Client: How does a nanobody grip a surface that mixes greasy side chains, charged groups and exposed backbone, when every polar group it buries must give up water? My target is a bacterial DUF1805 domain-containing protein.

Target sequence: MAWNLQVQSIESPAGVALGVRIGNPQNPEKATIIVLIGHKGMIVCRNFDIAALEQRGVAAARVQGITSFGEALTAPIESCTAQARQMGVTEGMKGADALARFL

Starting nanobody: QVQLVESGGGLVQAGGSLRLSCAVSGRTSIVQVAGWFRQAPGKEREFVATIDIKYGIKLYADSVKGRFTISRDTAKNMVFLQMNSLKIEDTALYYCAVIVGDALRDWIALSGYDYWGQGTQVTVSS

Here is the predicted structure of the unmutated complex.
């Protein structure tokens, strides 16, 4: 089973985000990487290091326990960079709320 | 608590266009996400498109991306699916569905949706 790459533009009236999903070849229903990349910042899965992203000046908000773009948009933000916090992202808000701030 | 009525289905030639409507009534204030699913004869129901009510963030199935557009009219509690460049394989019963409340849900999974309409038939002919 080969690695599965899914790339999708995620449209809204406020802007467009890029969704990238890299599937796990050992279990295709699970993802190794899921990110939603807005103009100003991004939603990332648990495999991303929030402290490292913060050091690079990235506005990022991390979610966990997700397998799809649809789950990422409902999952609560577990941690975020200071840059994302300056844009109004808080722990516990839904991924869609955070993404809207990044568009 | 929420009722959904689809309309706009019909017979259309390949390459044509059709616009589906979904009227949402009842406790519409609790609706967070609306979506369209479809079921072709002999196949499982599959995701087509979804939109959240608050932000208008949209997701599409790969098979319809670029041809279909989901939209909403929040004042009228309506959800629409504009279907362009229709293909014979788009023939299916199309369902409107909604997610309510604050539970964690997958917008692209059937199991994420709480209320469903009865469906409207779209038939694409050559």
């Amino acid at each position: 089973m080969a690695w599965n790459l899914q790339v999708q533009s995620i449209e809204s009236p406020a802007g467009v985000a890029l969704g990238v999903r890299i599937g796990n070849p050992q279990n295709p229903e699970k993802a190794t990487i899921i990110v939603l990349i807005g103009h100003k910042g991004m939603i990332v899965c648990r495999n991303f290091d929030i402290a490292a992203l913060e050091q690079r000046g990235v506005a990022a908000a991390r979610v966990q326990g997700i397998t799809s773009f649809g789950e990422a948009l409902t999952a609560p933000i577990e941690s975020c960079t200071a840059q994302a916090r300056q844009m109004g992202v808080t722990e516990g808000m839904k991924g869609a709320d955070a993404l809207a701030r990044f568009l | 608590q929420v009722q959904l009525v689809e309309s706009g289905g019909g017979l259309v030639q390949a390459g044509g266009s059709l616009r589906l409507s979904c009227a949402v009534s009842g406790r519409t204030s609790i609706v967070q996400v609306a979506g369209w699913f479809r079921q072709a004869p002999g196949k499982e129901r599959e995701f087509v498109a979804t939109i959240d009510i608050k932000y208008g963030i949209k997701l599409y199935a790969d098979s319809v991306k670029g041809r279909f557009t989901i939209s909403r009219d929040t004042a009228k509690n309506m959800v629409f699916l504009q279907m362009n460049s229709l293909k014979i394989e788009d023939t299916a019963l199309y369902y409107c569905a909604v997610i309510v409340g604050d539970a964690l849900r997958d917008w692209i999974a059937l199991s994420g949706y709480d209320y469903w309409g009865q469906g409207t038939q779209v038939t694409v002919s050559s």

Consultant: It needs nonpolar packing alongside well-placed hydrogen bonds. This one starts out using mainly its CDR2 and CDR3 loops. Every structure and outcome we discuss is computed rather than measured. Numbering is sequential along each chain, and residues are the binder's unless called the target's.

Client: Evaluate Lys58 to Pro with Ile108 to Leu: better binder, worse binder, or equivalent?

Consultant: A much worse binder, by prediction. Lys58 in CDR2 makes a backbone hydrogen bond with target Glu11, and Ile108 in CDR3 rests against target Ser68. The variant has no reliable placement. Proline lacks an amide hydrogen and may disrupt the backbone pairing, but neither substitution is isolated.

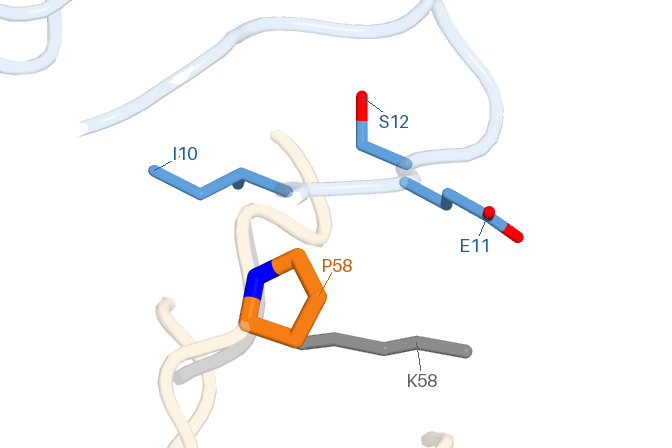
Lys58 to Pro, with the old side chain gray, the new one orange, and target Ile10, Glu11 and Ser12 blue. Each close-up shows one of several predicted models, with close polar atoms joined by dashes; a bond that most other predictions lack is treated as absent in the text.

Client: Is Leu59 to Val harmful or helpful?

Consultant: Very harmful, the prediction says. Leu59 in CDR2 meets a hydrophobic patch of target Ile10, Phe69 and Leu73. With valine, no convincing complex emerges, perhaps because the shorter side chain cannot reach as far.

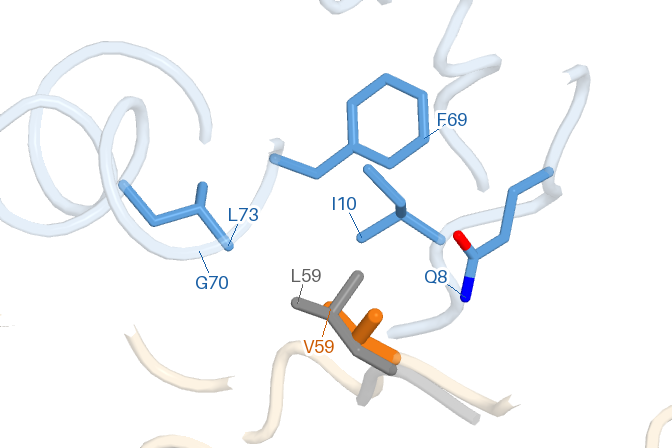
Leu59 to Val, with target Ile10, Phe69 and Leu73.

Client: Quick sanity check on Tyr55 to Asn with Lys58 to Ser: gain, loss, or wash?

Consultant: A large predicted loss. Tyr55 in CDR2 lies across target Ala96, Asp97 and Ala100, hydrogen-bonding to the aspartate. Asparagine keeps that bond and adds one to target Ala96's backbone, but packs less. Ser58 preserves the backbone pairing. Leu59 also loses target Phe69, so poorer packing may contribute.

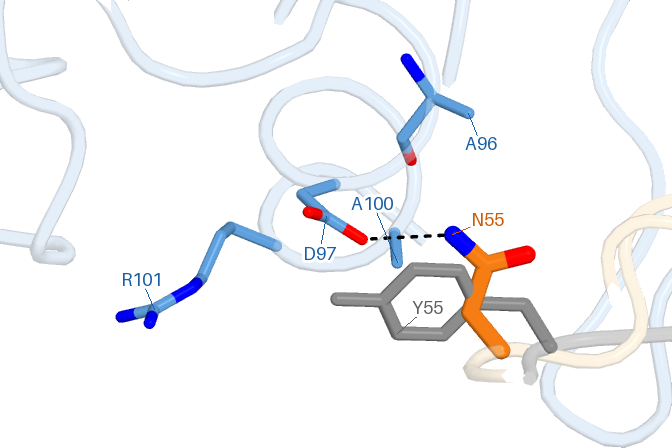
Tyr55 to Asn, with target Ala96, Asp97 and Ala100.

Client: Would Tyr55 to Lys with Ile57 to Trp bind weaker than the running best, or stronger?

Consultant: Far weaker, the modelling suggests. Both original CDR2 residues touch target Ala96, and the variant cannot be placed with confidence. Losing the ring at 55 or crowding position 57 could be responsible.

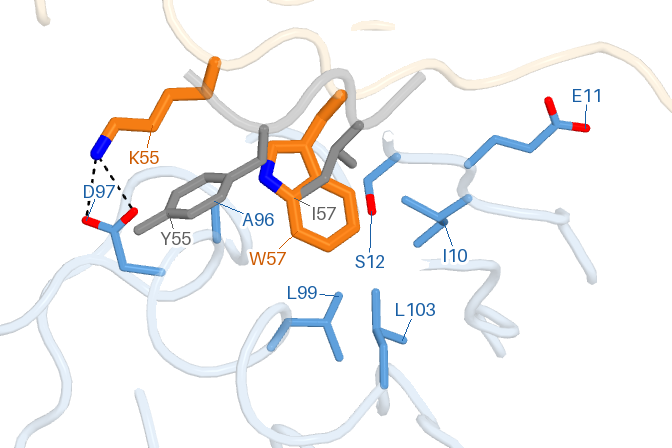
Tyr55 to Lys and Ile57 to Trp, with target Ser12, Ala96 and Asp97.

Client: Tyr55 to Phe: keep or toss, binding-wise?

Consultant: Toss; predicted binding worsens. Phenylalanine covers the same target residues but lacks the hydroxyl that bonds to target Asp97, which suggests that this bond is useful.

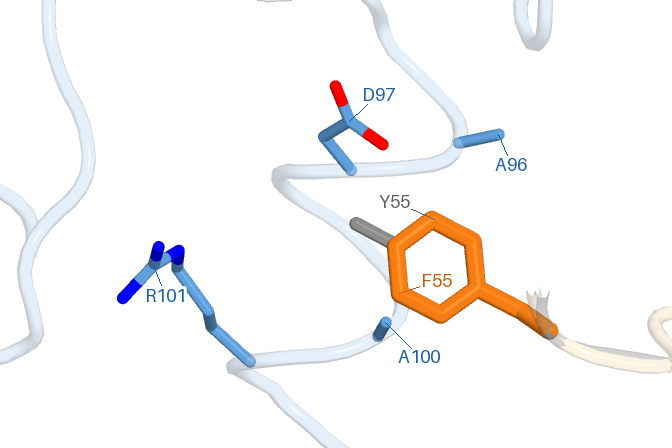
Tyr55 to Phe, with target Ala96, Asp97 and Ala100.

Client: Could Tyr55 to Gln with Ile108 to Met weaken the interaction?

Consultant: Unlikely; it is predicted to strengthen it, and both enter the running best. Glutamine still touches target Ala96 and bonds to target Asp97, while residue 108 trades target Ser68 for target Gln8. Leu59 also gains that glutamine, leaving target Phe69 and Leu73. Neither substitution can take the credit alone.

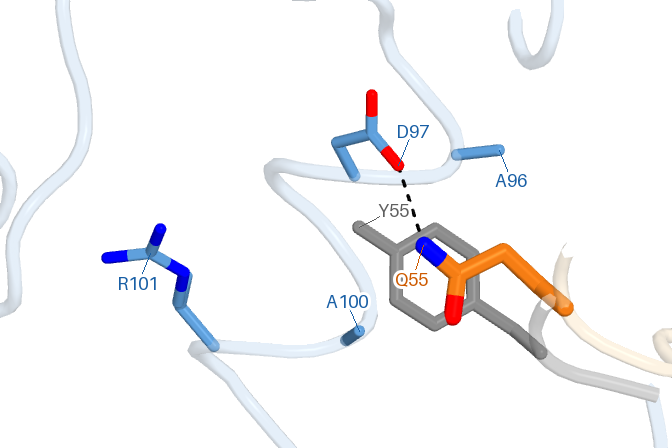
Tyr55 to Gln, with target Ala96, Asp97 and Ala100.

Client: Evaluate Leu59 to His: better, worse, or equivalent?

Consultant: Much worse, as computed. Leu59 now sits against target Gln8 and Ile10, and histidine yields no dependable pose. Its flat, polar ring probably fits poorly beside the isoleucine.

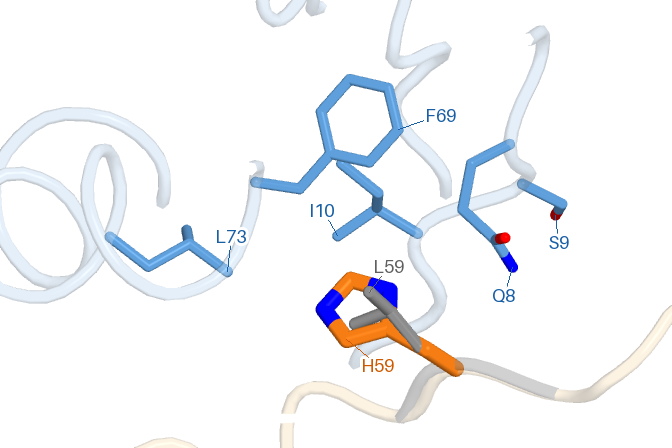
Leu59 to His, laid onto the earlier pose, with target Gln8 and Ile10.

Client: Is Ile57 to Lys harmful or helpful?

Consultant: Severely harmful, by prediction. Ile57 nestles against target Leu73 and Ala96, whereas the variant's placement is uncertain. Burying a charge among those nonpolar groups would plausibly be costly.

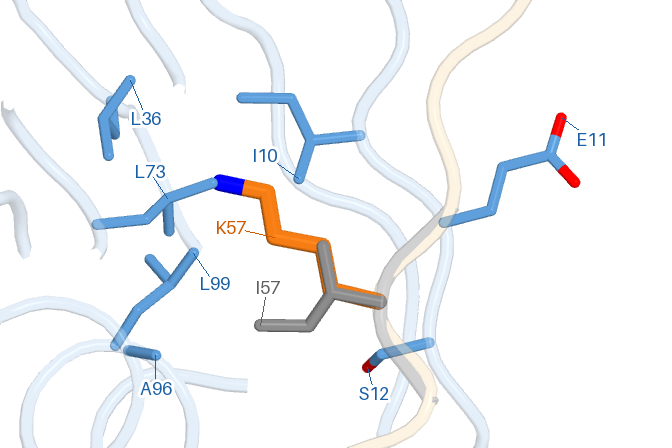
Ile57 to Lys, laid onto the earlier pose, with target Leu73 and Ala96.

Client: Quick check on Arg105 to Asn: gain, loss, or wash?

Consultant: A large computed loss, with no trustworthy pose. Arg105 in CDR3 bonds backbone to backbone with target Glu71. Asparagine could in principle do likewise, so the contacts don't explain this.

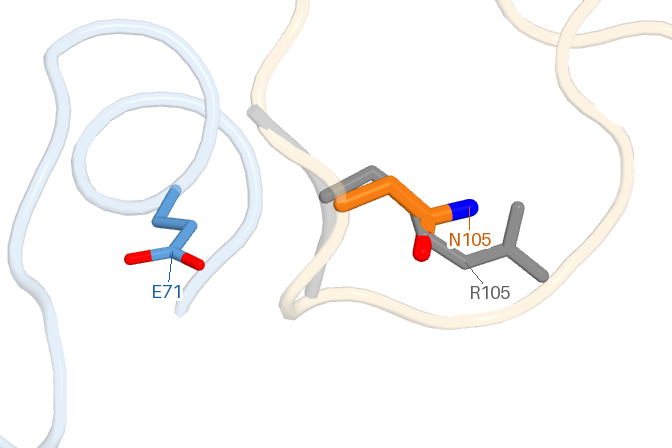
Arg105 to Asn, laid onto the earlier pose, with target Glu71.

Client: Would Arg105 to Phe with Asp106 to Gly bind weaker or stronger?

Consultant: Much weaker is the expectation. In the running best, Arg105 pairs with target Glu71 while neighbouring Asp106 touches target Ser68. The variant finds no clear placement. Glycine may loosen CDR3, or the arginine may be missed.

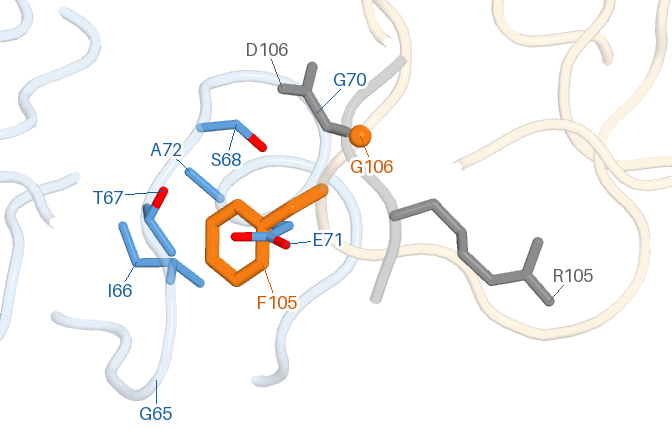
Arg105 to Phe and Asp106 to Gly, laid onto the earlier pose, with target Ser68 and Glu71.

Client: Gln55 to Leu: keep or toss?

Consultant: Toss; modelled binding worsens sharply. Leucine covers target Ala96, Asp97 and Ala100 but cannot make glutamine's hydrogen bond to the aspartate. Contacts shift elsewhere too, with Arg105 exchanging target Glu71 for target Thr74. Extra packing apparently cannot replace the polar bond.

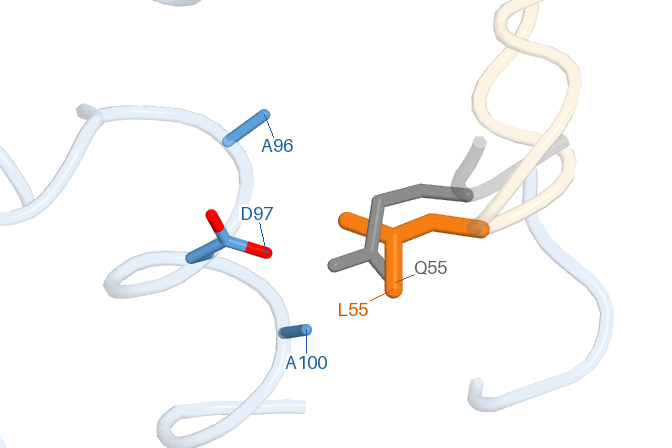
Gln55 to Leu, with target Ala96, Asp97 and Ala100.

Client: Could Asp52 to His with Gly56 to Ser weaken the interaction?

Consultant: Unlikely; predicted binding improves, so both CDR2 substitutions carry forward. Ser56 settles against target Pro13, which glycine only grazes. Residue 52 has no steady target contact either way. The gain comes despite losing the salt bridges from Lys54 to target Asp97 and from Asp102 to target Lys94. The new packing or a change in loop shape might explain it.

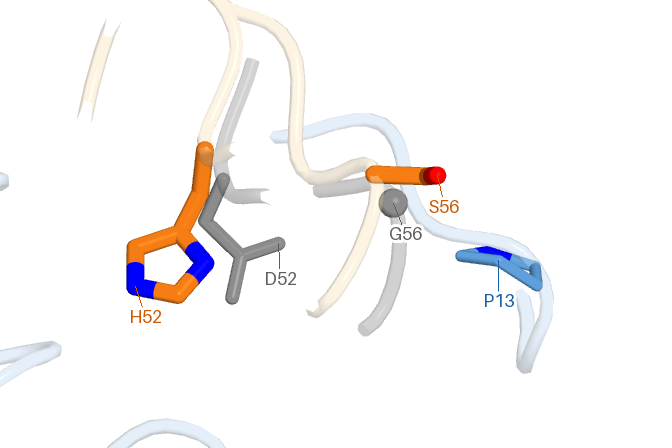
Asp52 to His and Gly56 to Ser, with target Pro13.

Client: Evaluate Gln55 to Tyr: better, worse, or equivalent?

Consultant: A better binder, as modelled, and the new running best. In this background glutamine offers only its bond to target Asp97. Tyrosine keeps that and adds packing against target Ala96 and Asp97, which probably accounts for the gain.

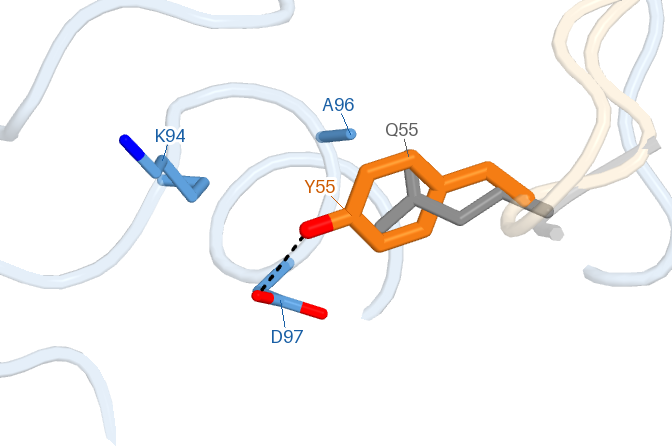
Gln55 to Tyr, with target Lys94, Ala96 and Asp97.

Client: Is Asp106 to Lys harmful or helpful?

Consultant: Neither, apparently; predicted binding is about the same, so Asp106 stays. Lysine retains the contact with target Ser68 and adds a salt bridge to target Glu29. The cost of shedding water may offset that attraction.

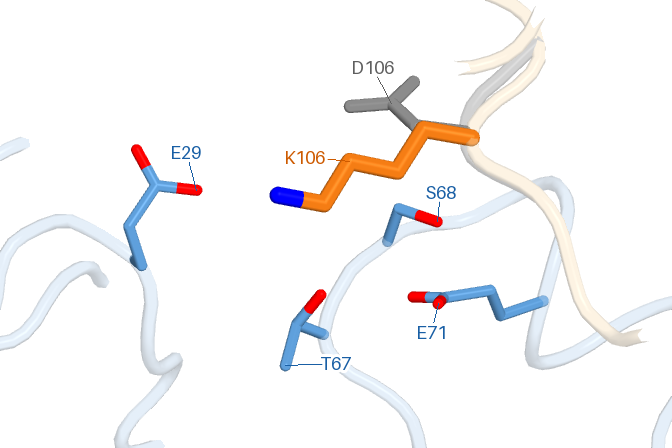
Asp106 to Lys, with target Glu29, Ser68 and Glu71.

Client: Quick check on His52 to Phe with Tyr55 to Lys: gain, loss, or wash?

Consultant: A heavy predicted loss. His52 only brushes target Thr74, while Tyr55 engages target Ala96 and Asp97, and the variant has no credible pose. Lysine might seem a natural partner for aspartate, yet both variants carrying it at 55 fare badly, though each includes another substitution.

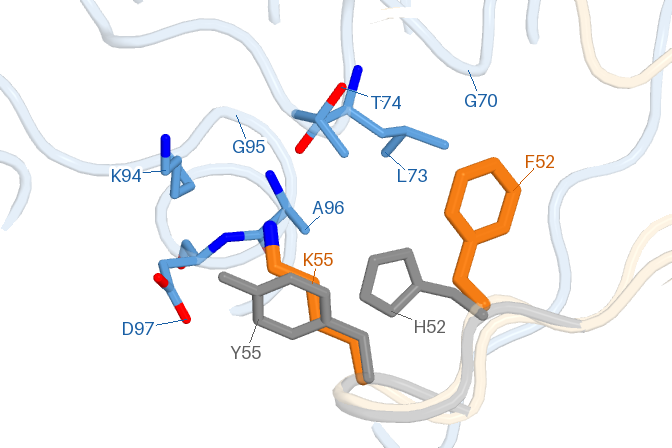
His52 to Phe and Tyr55 to Lys, laid onto the earlier pose, with target Thr74, Ala96 and Asp97.

Client: Would Arg105 to Gly bind weaker than the running best, or stronger?

Consultant: Weaker, by prediction. Glycine loses the backbone bond to target Glu71 and barely skims the surface, while Leu104 loses target Glu71 and Ala75. Arginine may help hold CDR3 in shape, which would fit the other losses at this position.

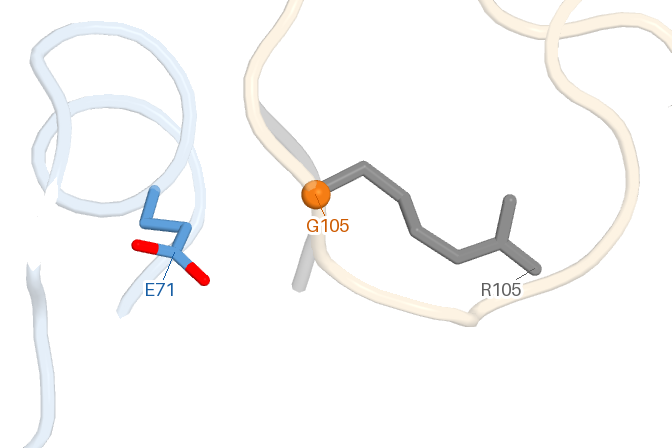
Arg105 to Gly, with target Glu71.

Client: Which design is best overall?

Consultant: The one carrying Asp52 to His, Gly56 to Ser and Ile108 to Met, with Tyr55 restored. It is predicted to bind far better than the start, with a confidently modelled interface.

Final sequence: QVQLVESGGGLVQAGGSLRLSCAVSGRTSIVQVAGWFRQAPGKEREFVATIHIKYSIKLYADSVKGRFTISRDTAKNMVFLQMNSLKIEDTALYYCAVIVGDALRDWMALSGYDYWGQGTQVTVSS

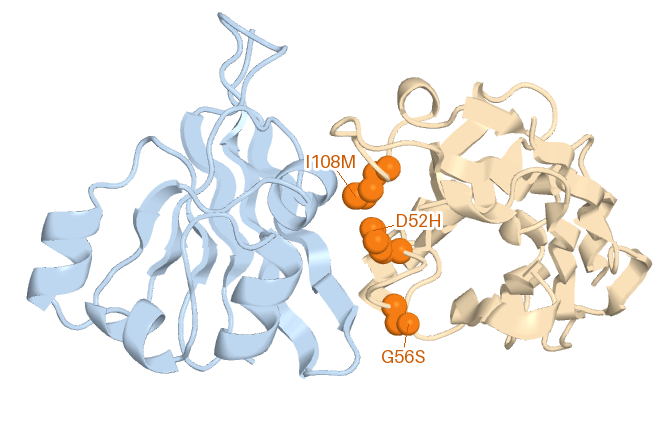
The final complex, with the target pale blue, the binder pale orange, and the side chains of His52, Ser56 and Met108 as orange spheres.

Client: What does this target want from a binder?

Consultant: In CDR2, the predictions favor a residue at 55 that both packs and hydrogen-bonds to target Asp97, as tyrosine does. They favor aliphatic Ile57 against target Leu73 and Ala96, Leu59 against target Gln8 and Ile10, and a backbone at 58 able to pair with target Glu11. His52 and Ser56 are supported only as a pair.

In CDR3, they favor keeping Arg105 with its backbone bond to target Glu71. Leu104, Trp107 and Met108 supply nonpolar packing, though none is tested alone, and position 106 accepts aspartate or lysine.

They argue against removing the hydrogen bond at 55, putting lysine at 57, making 59 shorter or polar, replacing Arg105 and, less certainly, placing proline at 58. Fit and hydrogen bonding appear to count for more here than added salt bridges.